# Side-chain choices for a minibinder against a DUF305 protein

The target is a DUF305 domain-containing protein from Mycobacteriaceae.

Target sequence: MRVTAWFAAMATVAVVSACGESSPTPDTQSTKHNGADVTFAEKMIPHHQQALDMSAMVPSHTANRELIVMAKHIALDQQAQIDTLQGLLQQWGEPAAPDHMEHGGMSMDGMVDAATMDELPTLTGPEFDDLWLRSMITHHKGAIAMAGPETAQGENQTAVKMAKIIVE

Starting binder: SLSPAVLRKVYQAALYALFFGGAKGMSRAELREKFDEIMADEPLSDEDRERAFRVFLDYAKGQ

Predicted starting complex, target first:
Amino acid sequence: MRVTAWFAAMATVAVVSACGESSPTPDTQSTKHNGADVTFAEKMIPHHQQALDMSAMVPSHTANRELIVMAKHIALDQQAQIDTLQGLLQQWGEPAAPDHMEHGGMSMDGMVDAATMDELPTLTGPEFDDLWLRSMITHHKGAIAMAGPETAQGENQTAVKMAKIIVE
Amino acid sequence: SLSPAVLRKVYQAALYALFFGGAKGMSRAELREKFDEIMADEPLSDEDRERAFRVFLDYAKGQ
């Protein structure tokens, strides 16, 4: 069985280029933004933080090596996007986004509900893998849905490029 | 119906495609080719392979 071969082809996920290619001086592209850009950054940060919380569970709840590797790569990618988005909010003079939705008033597509987040750490092995995979698929589809408006309406090129990568 | 183990492999393939594989920009035929490569080693009947592909498409295409 050659299941491990397709995970071995998991290449470096492209980080949004703005992280590595920010101008050494502010330009109109790095500071130009609108309300859609701010909403995208503020909502996507806590959305991605949940993916980090879920990914952190994986090594202690399963022996599925392929899932452990995939969860690690997801965490690295999502953390890099969080860092970029927090940096953009700072550049725009906006408050840092909270890492979790403490007030619970904002609905975000695909967020894993509290019951499922409480259930995941009680599971191990194949049962953990099944619920985790199905939940993460729905979660990422929600990220795609949230990125859609940014691709159409955003003005900040760094944020728009990240949204396009997420959708594609 | 598909075994739980096969379904989990299909789910993993779909999640990989969503995060890293560019599934949204792929045609159904391109997704089929990718699925066939991933599932090449699974001893599935033709009927079960088609079922697994439909599950893969439902999860990988989203919405």

All structures and binding outcomes here are computed, and none has been measured.

## The binder's loops and helices 1 and 3

The first candidate changes binder Glu42 to Val, and predicted affinity comes out about level. This loop position has no lasting contact with the target as either residue, which probably explains why trading a charge for a hydrophobic group matters so little. The starting sequence remains the working design.

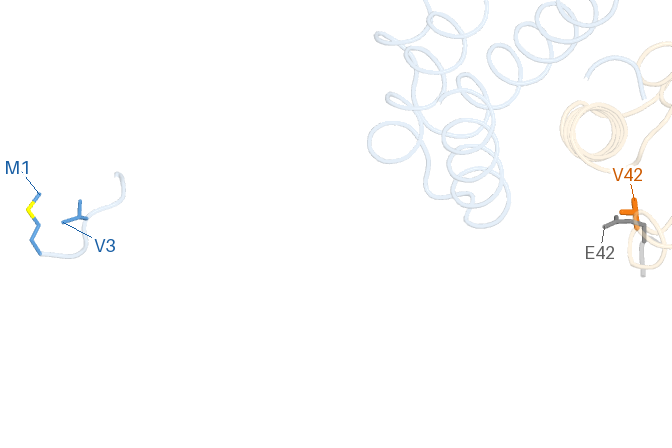
Glu42 to Val, with the old side chain in gray, the new one in orange and target Met1 and Val3 in blue. The close-ups each come from a single predicted structure, whose polar contacts are dashed; the text follows the consensus of the predictions, so the two can differ.

For Leu15 to Phe with Tyr59 to Trp, predicted affinity is essentially unaltered. On binder helix 1, Leu15 lies against a hydrophobic patch made of target Met70, Ile74, Trp132, Met136 and Ile137, and Phe adds target Leu133. On helix 3, Trp59 keeps the tyrosine's contact with target Ile137 and its backbone hydrogen bond to Lys141, and also reaches Arg134. Contacts lost elsewhere, including binder Phe19 with target Met136, may offset these additions. Neither mutation is kept.

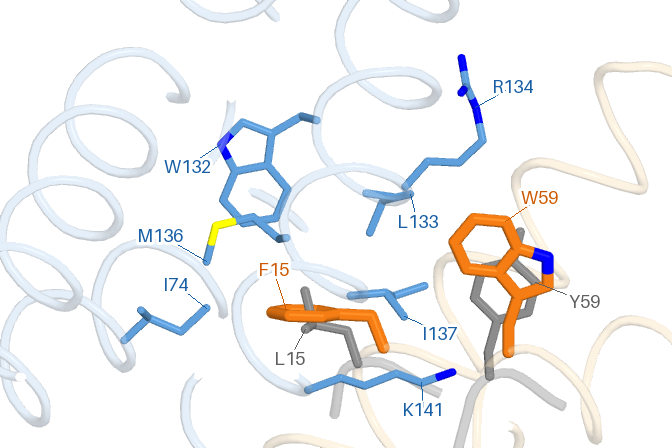
Leu15 to Phe and Tyr59 to Trp, with target Ile74, Trp132, Leu133, Arg134, Met136, Ile137 and Lys141.

Built from the working design, the candidate with Gly25 to Arg and Ile38 to Ala is predicted to be the stronger binder. Gly25, in a loop, has no regular partner, whereas Arg25 rests against target Glu168, which binder Lys24 gives up. Position 38 on helix 2 stays out of the interface. A long, positive side chain beside a glutamate is a plausible source of the gain, but the mutations are not tested separately. Both enter the working design.

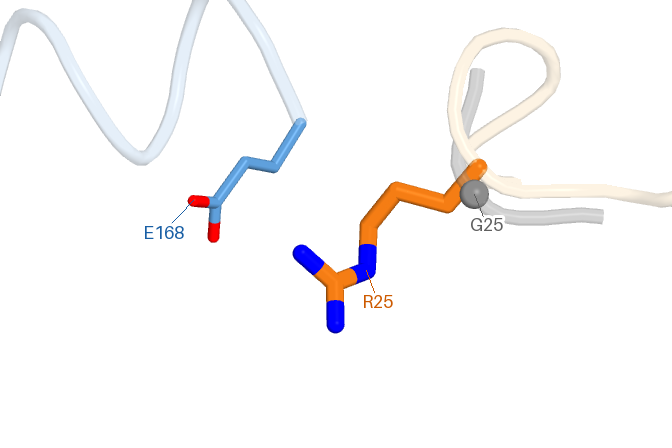
Gly25 to Arg, with target Glu168.

The way I read the prediction, Asp58 to Asn is a non-event for binding. This helix 3 position makes a backbone hydrogen bond with target Lys141 either way, so its negative charge appears dispensable. Binder Phe19 picks up target Gln78 without evident benefit, and Asp58 stays.

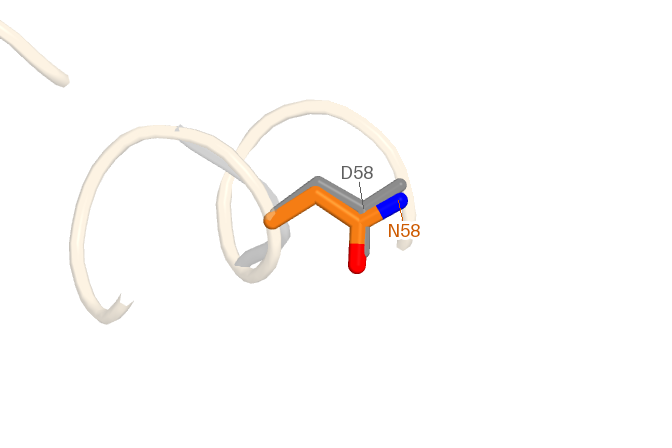
Asp58 to Asn, with the old binder overlaid on the new pose and no target residue near enough to draw.

## Helix 1 and its neighbors

Arg8 to Tyr leads to a large loss in predicted affinity. Near the start of helix 1, Arg8 lies against target Pro126 and Asp129, while Tyr only grazes target Asp129, Asp130 and Leu133. Binder Gln12 also loses its hydrogen bond to target Glu66, binder Leu18 leaves target Ile137, and new contacts appear with the target's N-terminal Val3, Trp6 and Met10. I infer that a flexible, positive side chain suits this acidic patch and helps seat the helix. Arg8 stays.

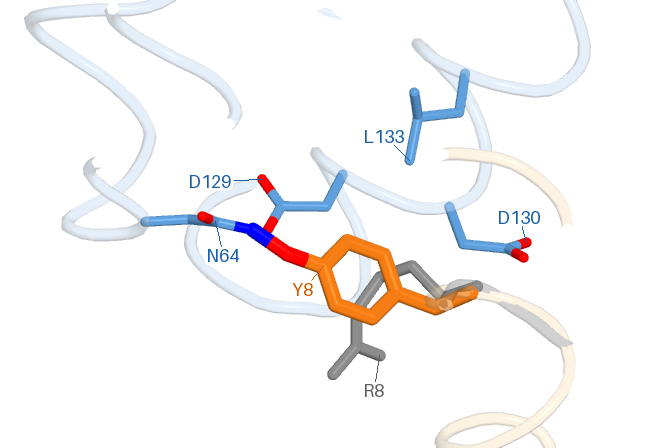
Arg8 to Tyr, with the old binder overlaid on the new pose, and target Asn64, Asp129, Asp130 and Leu133.

With Leu18 to His and Ala60 to Tyr, predicted affinity is severely compromised. In the working design, Leu18 touches target Ile137 and Lys141, and Ala60 on helix 3 has no consistent contact. The mutant cannot be placed reliably on the target, so there are no new contacts to interpret. A polar ring may be a poor substitute for leucine, or the bulky tyrosine may disturb the binder's fold. Both are dropped.

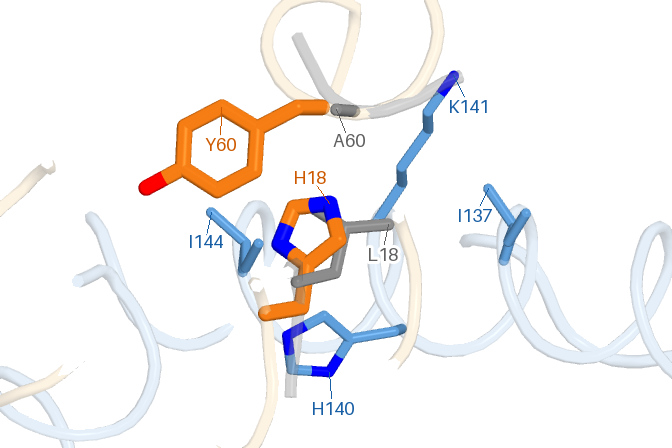
Leu18 to His and Ala60 to Tyr, with target Ile137, His140, Lys141 and Ile144.

Putting Tyr11 to Glu and Phe20 to Ile into the working design gives a far weaker predicted binder. Both sit on helix 1. Glu11 retains the tyrosine's contacts with target Leu133 and Arg134 and adds Ile137, but brings a negative charge close to target Asp130. Meanwhile, Ile20 fails to hold the contacts that Phe20 makes with target His73 and Ile74. Charge repulsion and lost packing could each contribute, and neither mutation is kept.

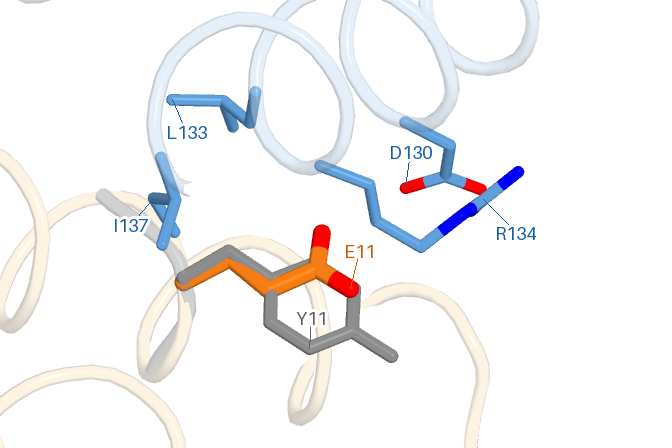
Tyr11 to Glu, with target Asp130, Leu133, Arg134 and Ile137.

As I see it, Phe19 to Asn is a predicted loss for binding. The ring on helix 1 sits against target Ile74, Met136 and His140. Asn still touches Ile74 and His140 and hydrogen-bonds to the latter, but no longer reaches Met136, and binder Phe20 slips off target Ile74. The new bond apparently does not make up for the poorer packing around such a short side chain. Phe19 stays.

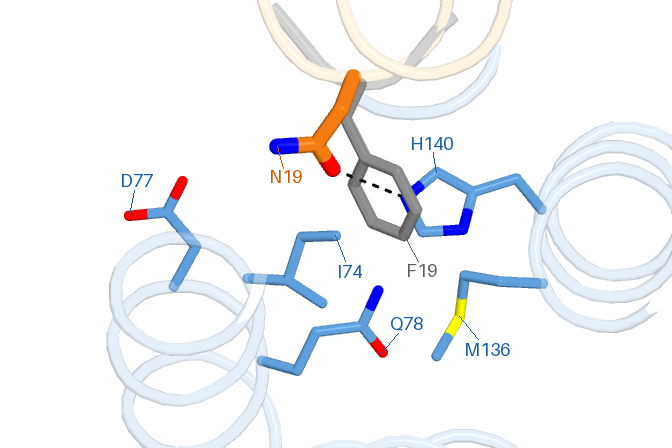
Phe19 to Asn, with target Ile74, Asp77, Gln78, Met136 and His140.

Phe19 to Tyr yields roughly equal predicted affinity. Tyr preserves the ring's contacts with target Ile74, Met136 and His140 and extends to Gln78. The site seems to have room for a hydroxyl without rewarding it, so the working design is unchanged.

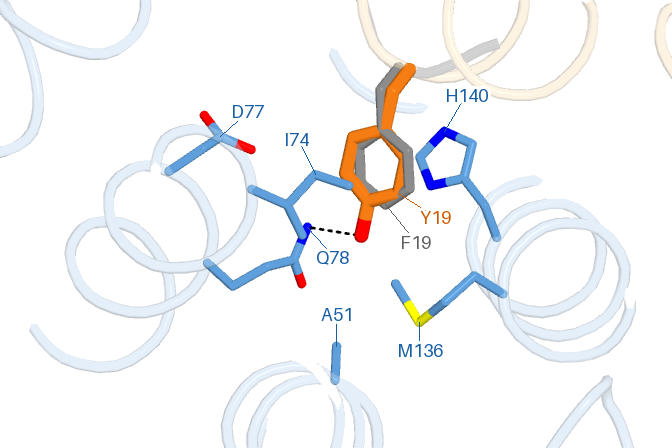
Phe19 to Tyr, with target Ile74, Asp77, Gln78, Met136 and His140.

For Tyr11 to His, computed affinity is about unaltered. His lies against target Leu133 and Arg134 just as Tyr does, and binder Arg8 gains a salt bridge to target Asp130. A smaller, mostly uncharged ring seems sufficient here, and it avoids the like-charge pairing seen with Glu. With no clear gain, Tyr11 stays.

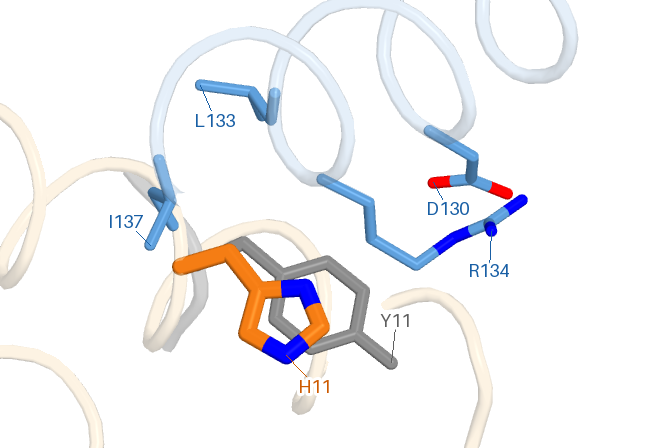
Tyr11 to His, with target Asp130, Leu133, Arg134 and Ile137.

## Around target Ile137 and Lys141

The candidate carrying Leu15 to Tyr and Tyr59 to Phe is predicted to bind far more weakly than the working design. No trustworthy arrangement of the complex emerges, so only the old contacts offer clues. Leu15 sits among target Met70, Trp132, Leu133, Met136 and Ile137, while Tyr59 meets target Ile137 and Lys141. Since the earlier candidate with Phe15 holds level, I suspect the cost of burying a hydroxyl in that hydrophobic patch, though Phe59 cannot be excluded. Both are discarded.

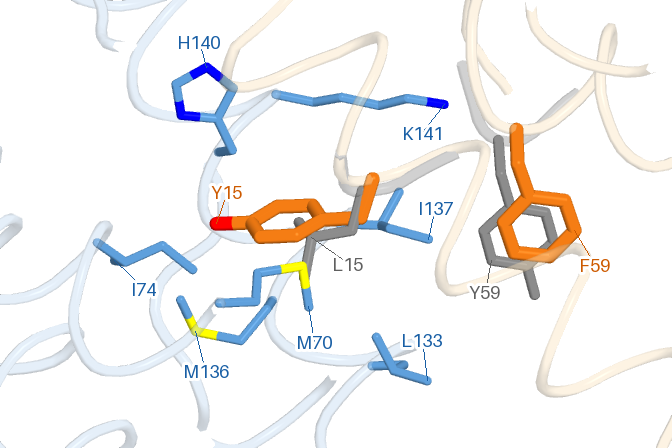
Leu15 to Tyr and Tyr59 to Phe, with target Met70, Ile74, Leu133, Met136, Ile137, His140 and Lys141.

I read Tyr59 to Ala as a gain for predicted binding. Removing the ring gives up its contact with target Ile137 in this model, while the backbone hydrogen bond to target Lys141 survives. Binder Tyr11 now reaches that isoleucine, and binder Arg8 forms a salt bridge with target Asp130. Less bulk on helix 3 may let helix 1 settle better. The salt bridge alone is an unlikely explanation, since it also appears with His11. Ala59 joins the working design.

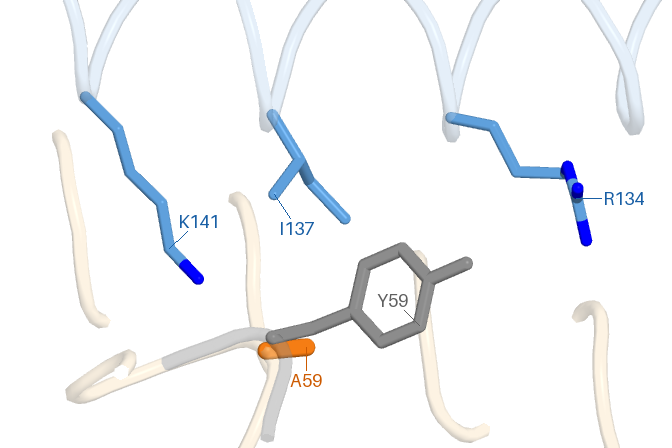
Tyr59 to Ala, with target Arg134, Ile137 and Lys141.

Tyr16 to Phe plus Lys61 to Asp leaves predicted affinity near parity. Either ring at position 16 on helix 1 leans on target Met70, suggesting that the hydroxyl adds little. On helix 3, Lys61 only brushes target Lys141, whereas Asp61 makes a backbone hydrogen bond with it. The charge reversal looks attractive beside a lysine, but the pair brings no net benefit and is not kept.

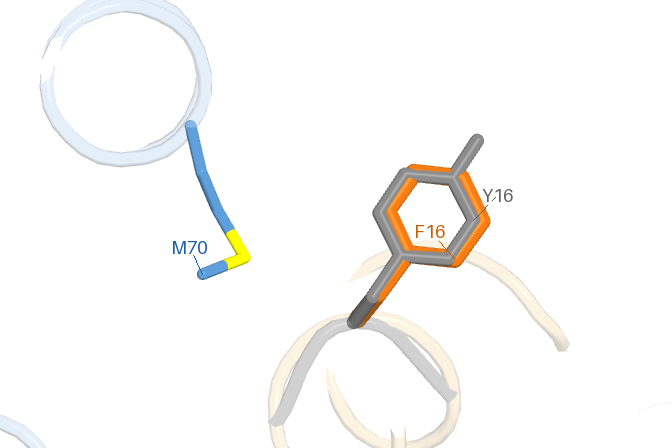
Tyr16 to Phe, with target Met70.

With Leu18 to Arg, modelled affinity is badly compromised. Leu rests on target Ile137 and Lys141. Arg instead lies against target His140, hydrogen-bonding to it and to the backbone of target Ile166 and Val167. Although binder Asp58 gains a salt bridge to target Lys141, binder Tyr11 loses target Leu133, binder Phe19 loses target Met136, and binder Arg25 loses its salt bridge to target Glu168. The new polar contacts seem a poor exchange for nonpolar packing across the interface, and the mutation is dropped.

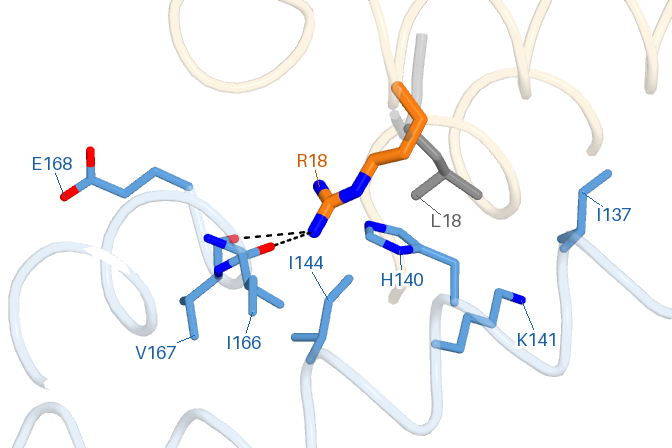
Leu18 to Arg, with target Ile137, His140, Lys141, Ile166, Val167 and Glu168.

## The end of helix 1 and the adjoining loop

Made from the working design, the Lys24 to Leu candidate is expected to be neither clearly stronger nor weaker. In the loop, Lys24 touches target Val167, and Leu touches target Ile144 instead. Swapping one hydrophobic partner for another looks like an even trade, so Leu is not adopted.

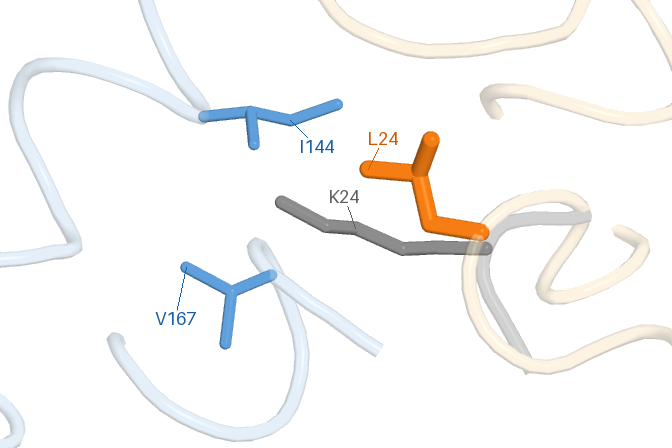
Lys24 to Leu, with target Ile144 and Val167.

To my eye, Lys24 to Gln is a predicted gain for binding. Gln holds on to target Val167 while also contacting Ile144 and Glu168. Its methylenes and neutral amide may suit this mixed nonpolar and charged surface, which it spans more fully here than Lys or Leu does. Gln24 goes into the working design.

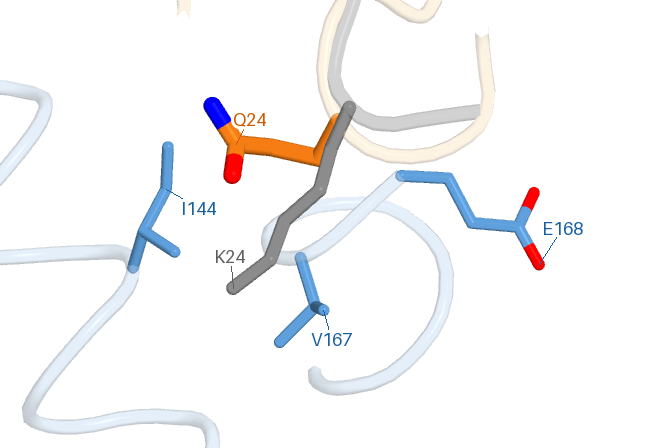
Lys24 to Gln, with target Ile144, Val167 and Glu168.

Phe19 to Gln together with Arg25 to Ser gives about the same predicted affinity. Gln19 keeps target Ile74 and His140, loses Gln78 and Met136, and hydrogen-bonds to His140, which also gains a backbone hydrogen bond with binder Leu18. Unlike Asn, the longer Gln leaves binder Phe20 on target Ile74, which may explain why it is tolerated. At position 25, both Arg and Ser only skim target Glu168 in this comparison, so the arginine may not be essential. The effects could also cancel, and neither mutation is kept.

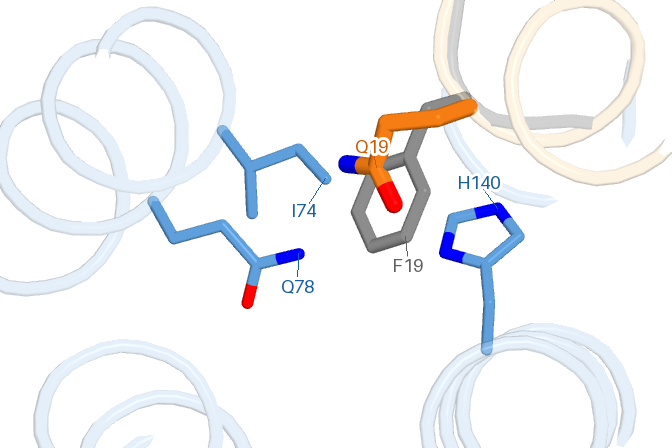
Phe19 to Gln, with the old binder overlaid on the new pose, and target Ile74, Gln78 and His140.

For Ala17 to Leu with Leu18 to Met, predicted affinity is improved. Position 17 on helix 1 has no persistent target contact before or after, and Met18 touches the same target residues as Leu: Ile137, His140 and Lys141. Binder Leu15 even loses target Leu133, so the contacts do not explain the result. Flexible Met might fit more snugly, or Leu17 might support the binder's fold. Both are carried forward.

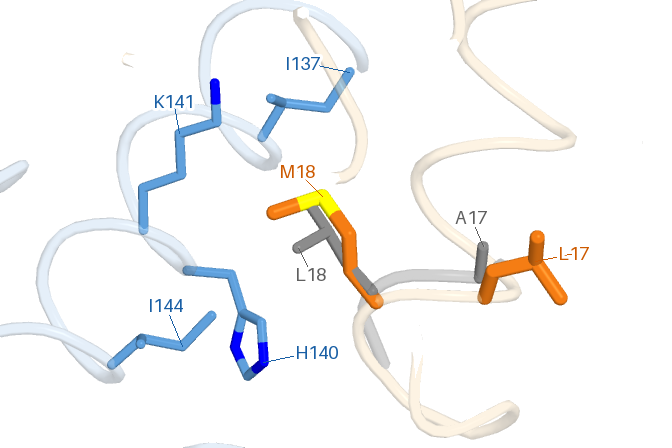
Leu18 to Met and Ala17 to Leu, with target Ile137, His140, Lys141 and Ile144.

Adding Phe19 to Tyr and Lys34 to Arg to that working design produces a binder of much the same predicted strength. Tyr19 matches the contacts of Phe with target Ile74, Met136 and His140, again suggesting that the hydroxyl is merely tolerated. Position 34 on helix 2 does not engage the target as either residue. Neither mutation is kept.

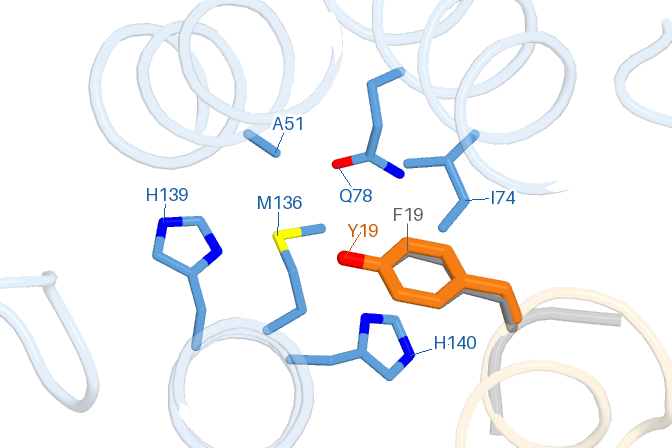
Phe19 to Tyr, with target Ile74, Gln78, Met136, His139 and His140.

## The interface as a whole

The best design overall carries Ala17 to Leu, Leu18 to Met, Lys24 to Gln, Gly25 to Arg, Ile38 to Ala and Tyr59 to Ala. It is predicted to bind far better than the start, with a confidently modelled interface.

Final binder: SLSPAVLRKVYQAALYLMFFGGAQRMSRAELREKFDEAMADEPLSDEDRERAFRVFLDAAKGQ

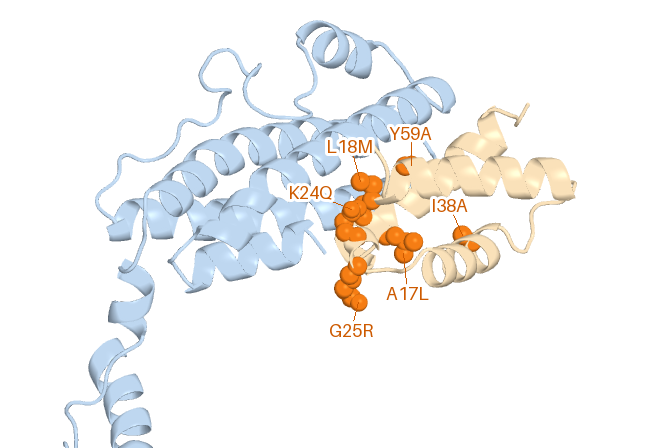
The whole final complex, with the target in pale blue, the binder in pale orange and side chains that differ from the start as orange spheres.

The predictions favor an interface carried by binder helix 1, with a nonpolar center. Leu15 covers target Met70, Trp132, Met136 and Ile137, while Leu or Met at position 18 lies against target Ile137 and Lys141. Position 19 accepts Phe or Tyr against target Ile74, Met136 and His140, and tolerates Gln alongside Ser25. Binder Tyr16 and Phe20 extend the aromatic surface over target Met70, His73 and Ile74.

Toward the start of that helix, the models favor Arg8 beside target Asp129 and Asp130, and a ring such as Tyr or His at position 11. Binder Gln12, which is never varied, hydrogen-bonds to target Asn64 and Glu66. In the loop, they favor Gln24 across target Ile144, Val167 and Glu168, with less certain support for the salt bridge from binder Arg25. Helix 3 meets target Lys141 through backbone hydrogen bonds and does best with a small Ala59, which touches target Ile137 in the final model.

The predictions argue against Tyr8, Arg18 and Asn19 in the binder, each tested alone. They also disfavor His18 with Tyr60, Glu11 with Ile20, and Tyr15 with Phe59, although the blame within each pair is unresolved. Taken together, they suggest keeping negative charge away from target Asp130 and preserving nonpolar packing around target Ile137, even when a polar replacement offers extra hydrogen bonds.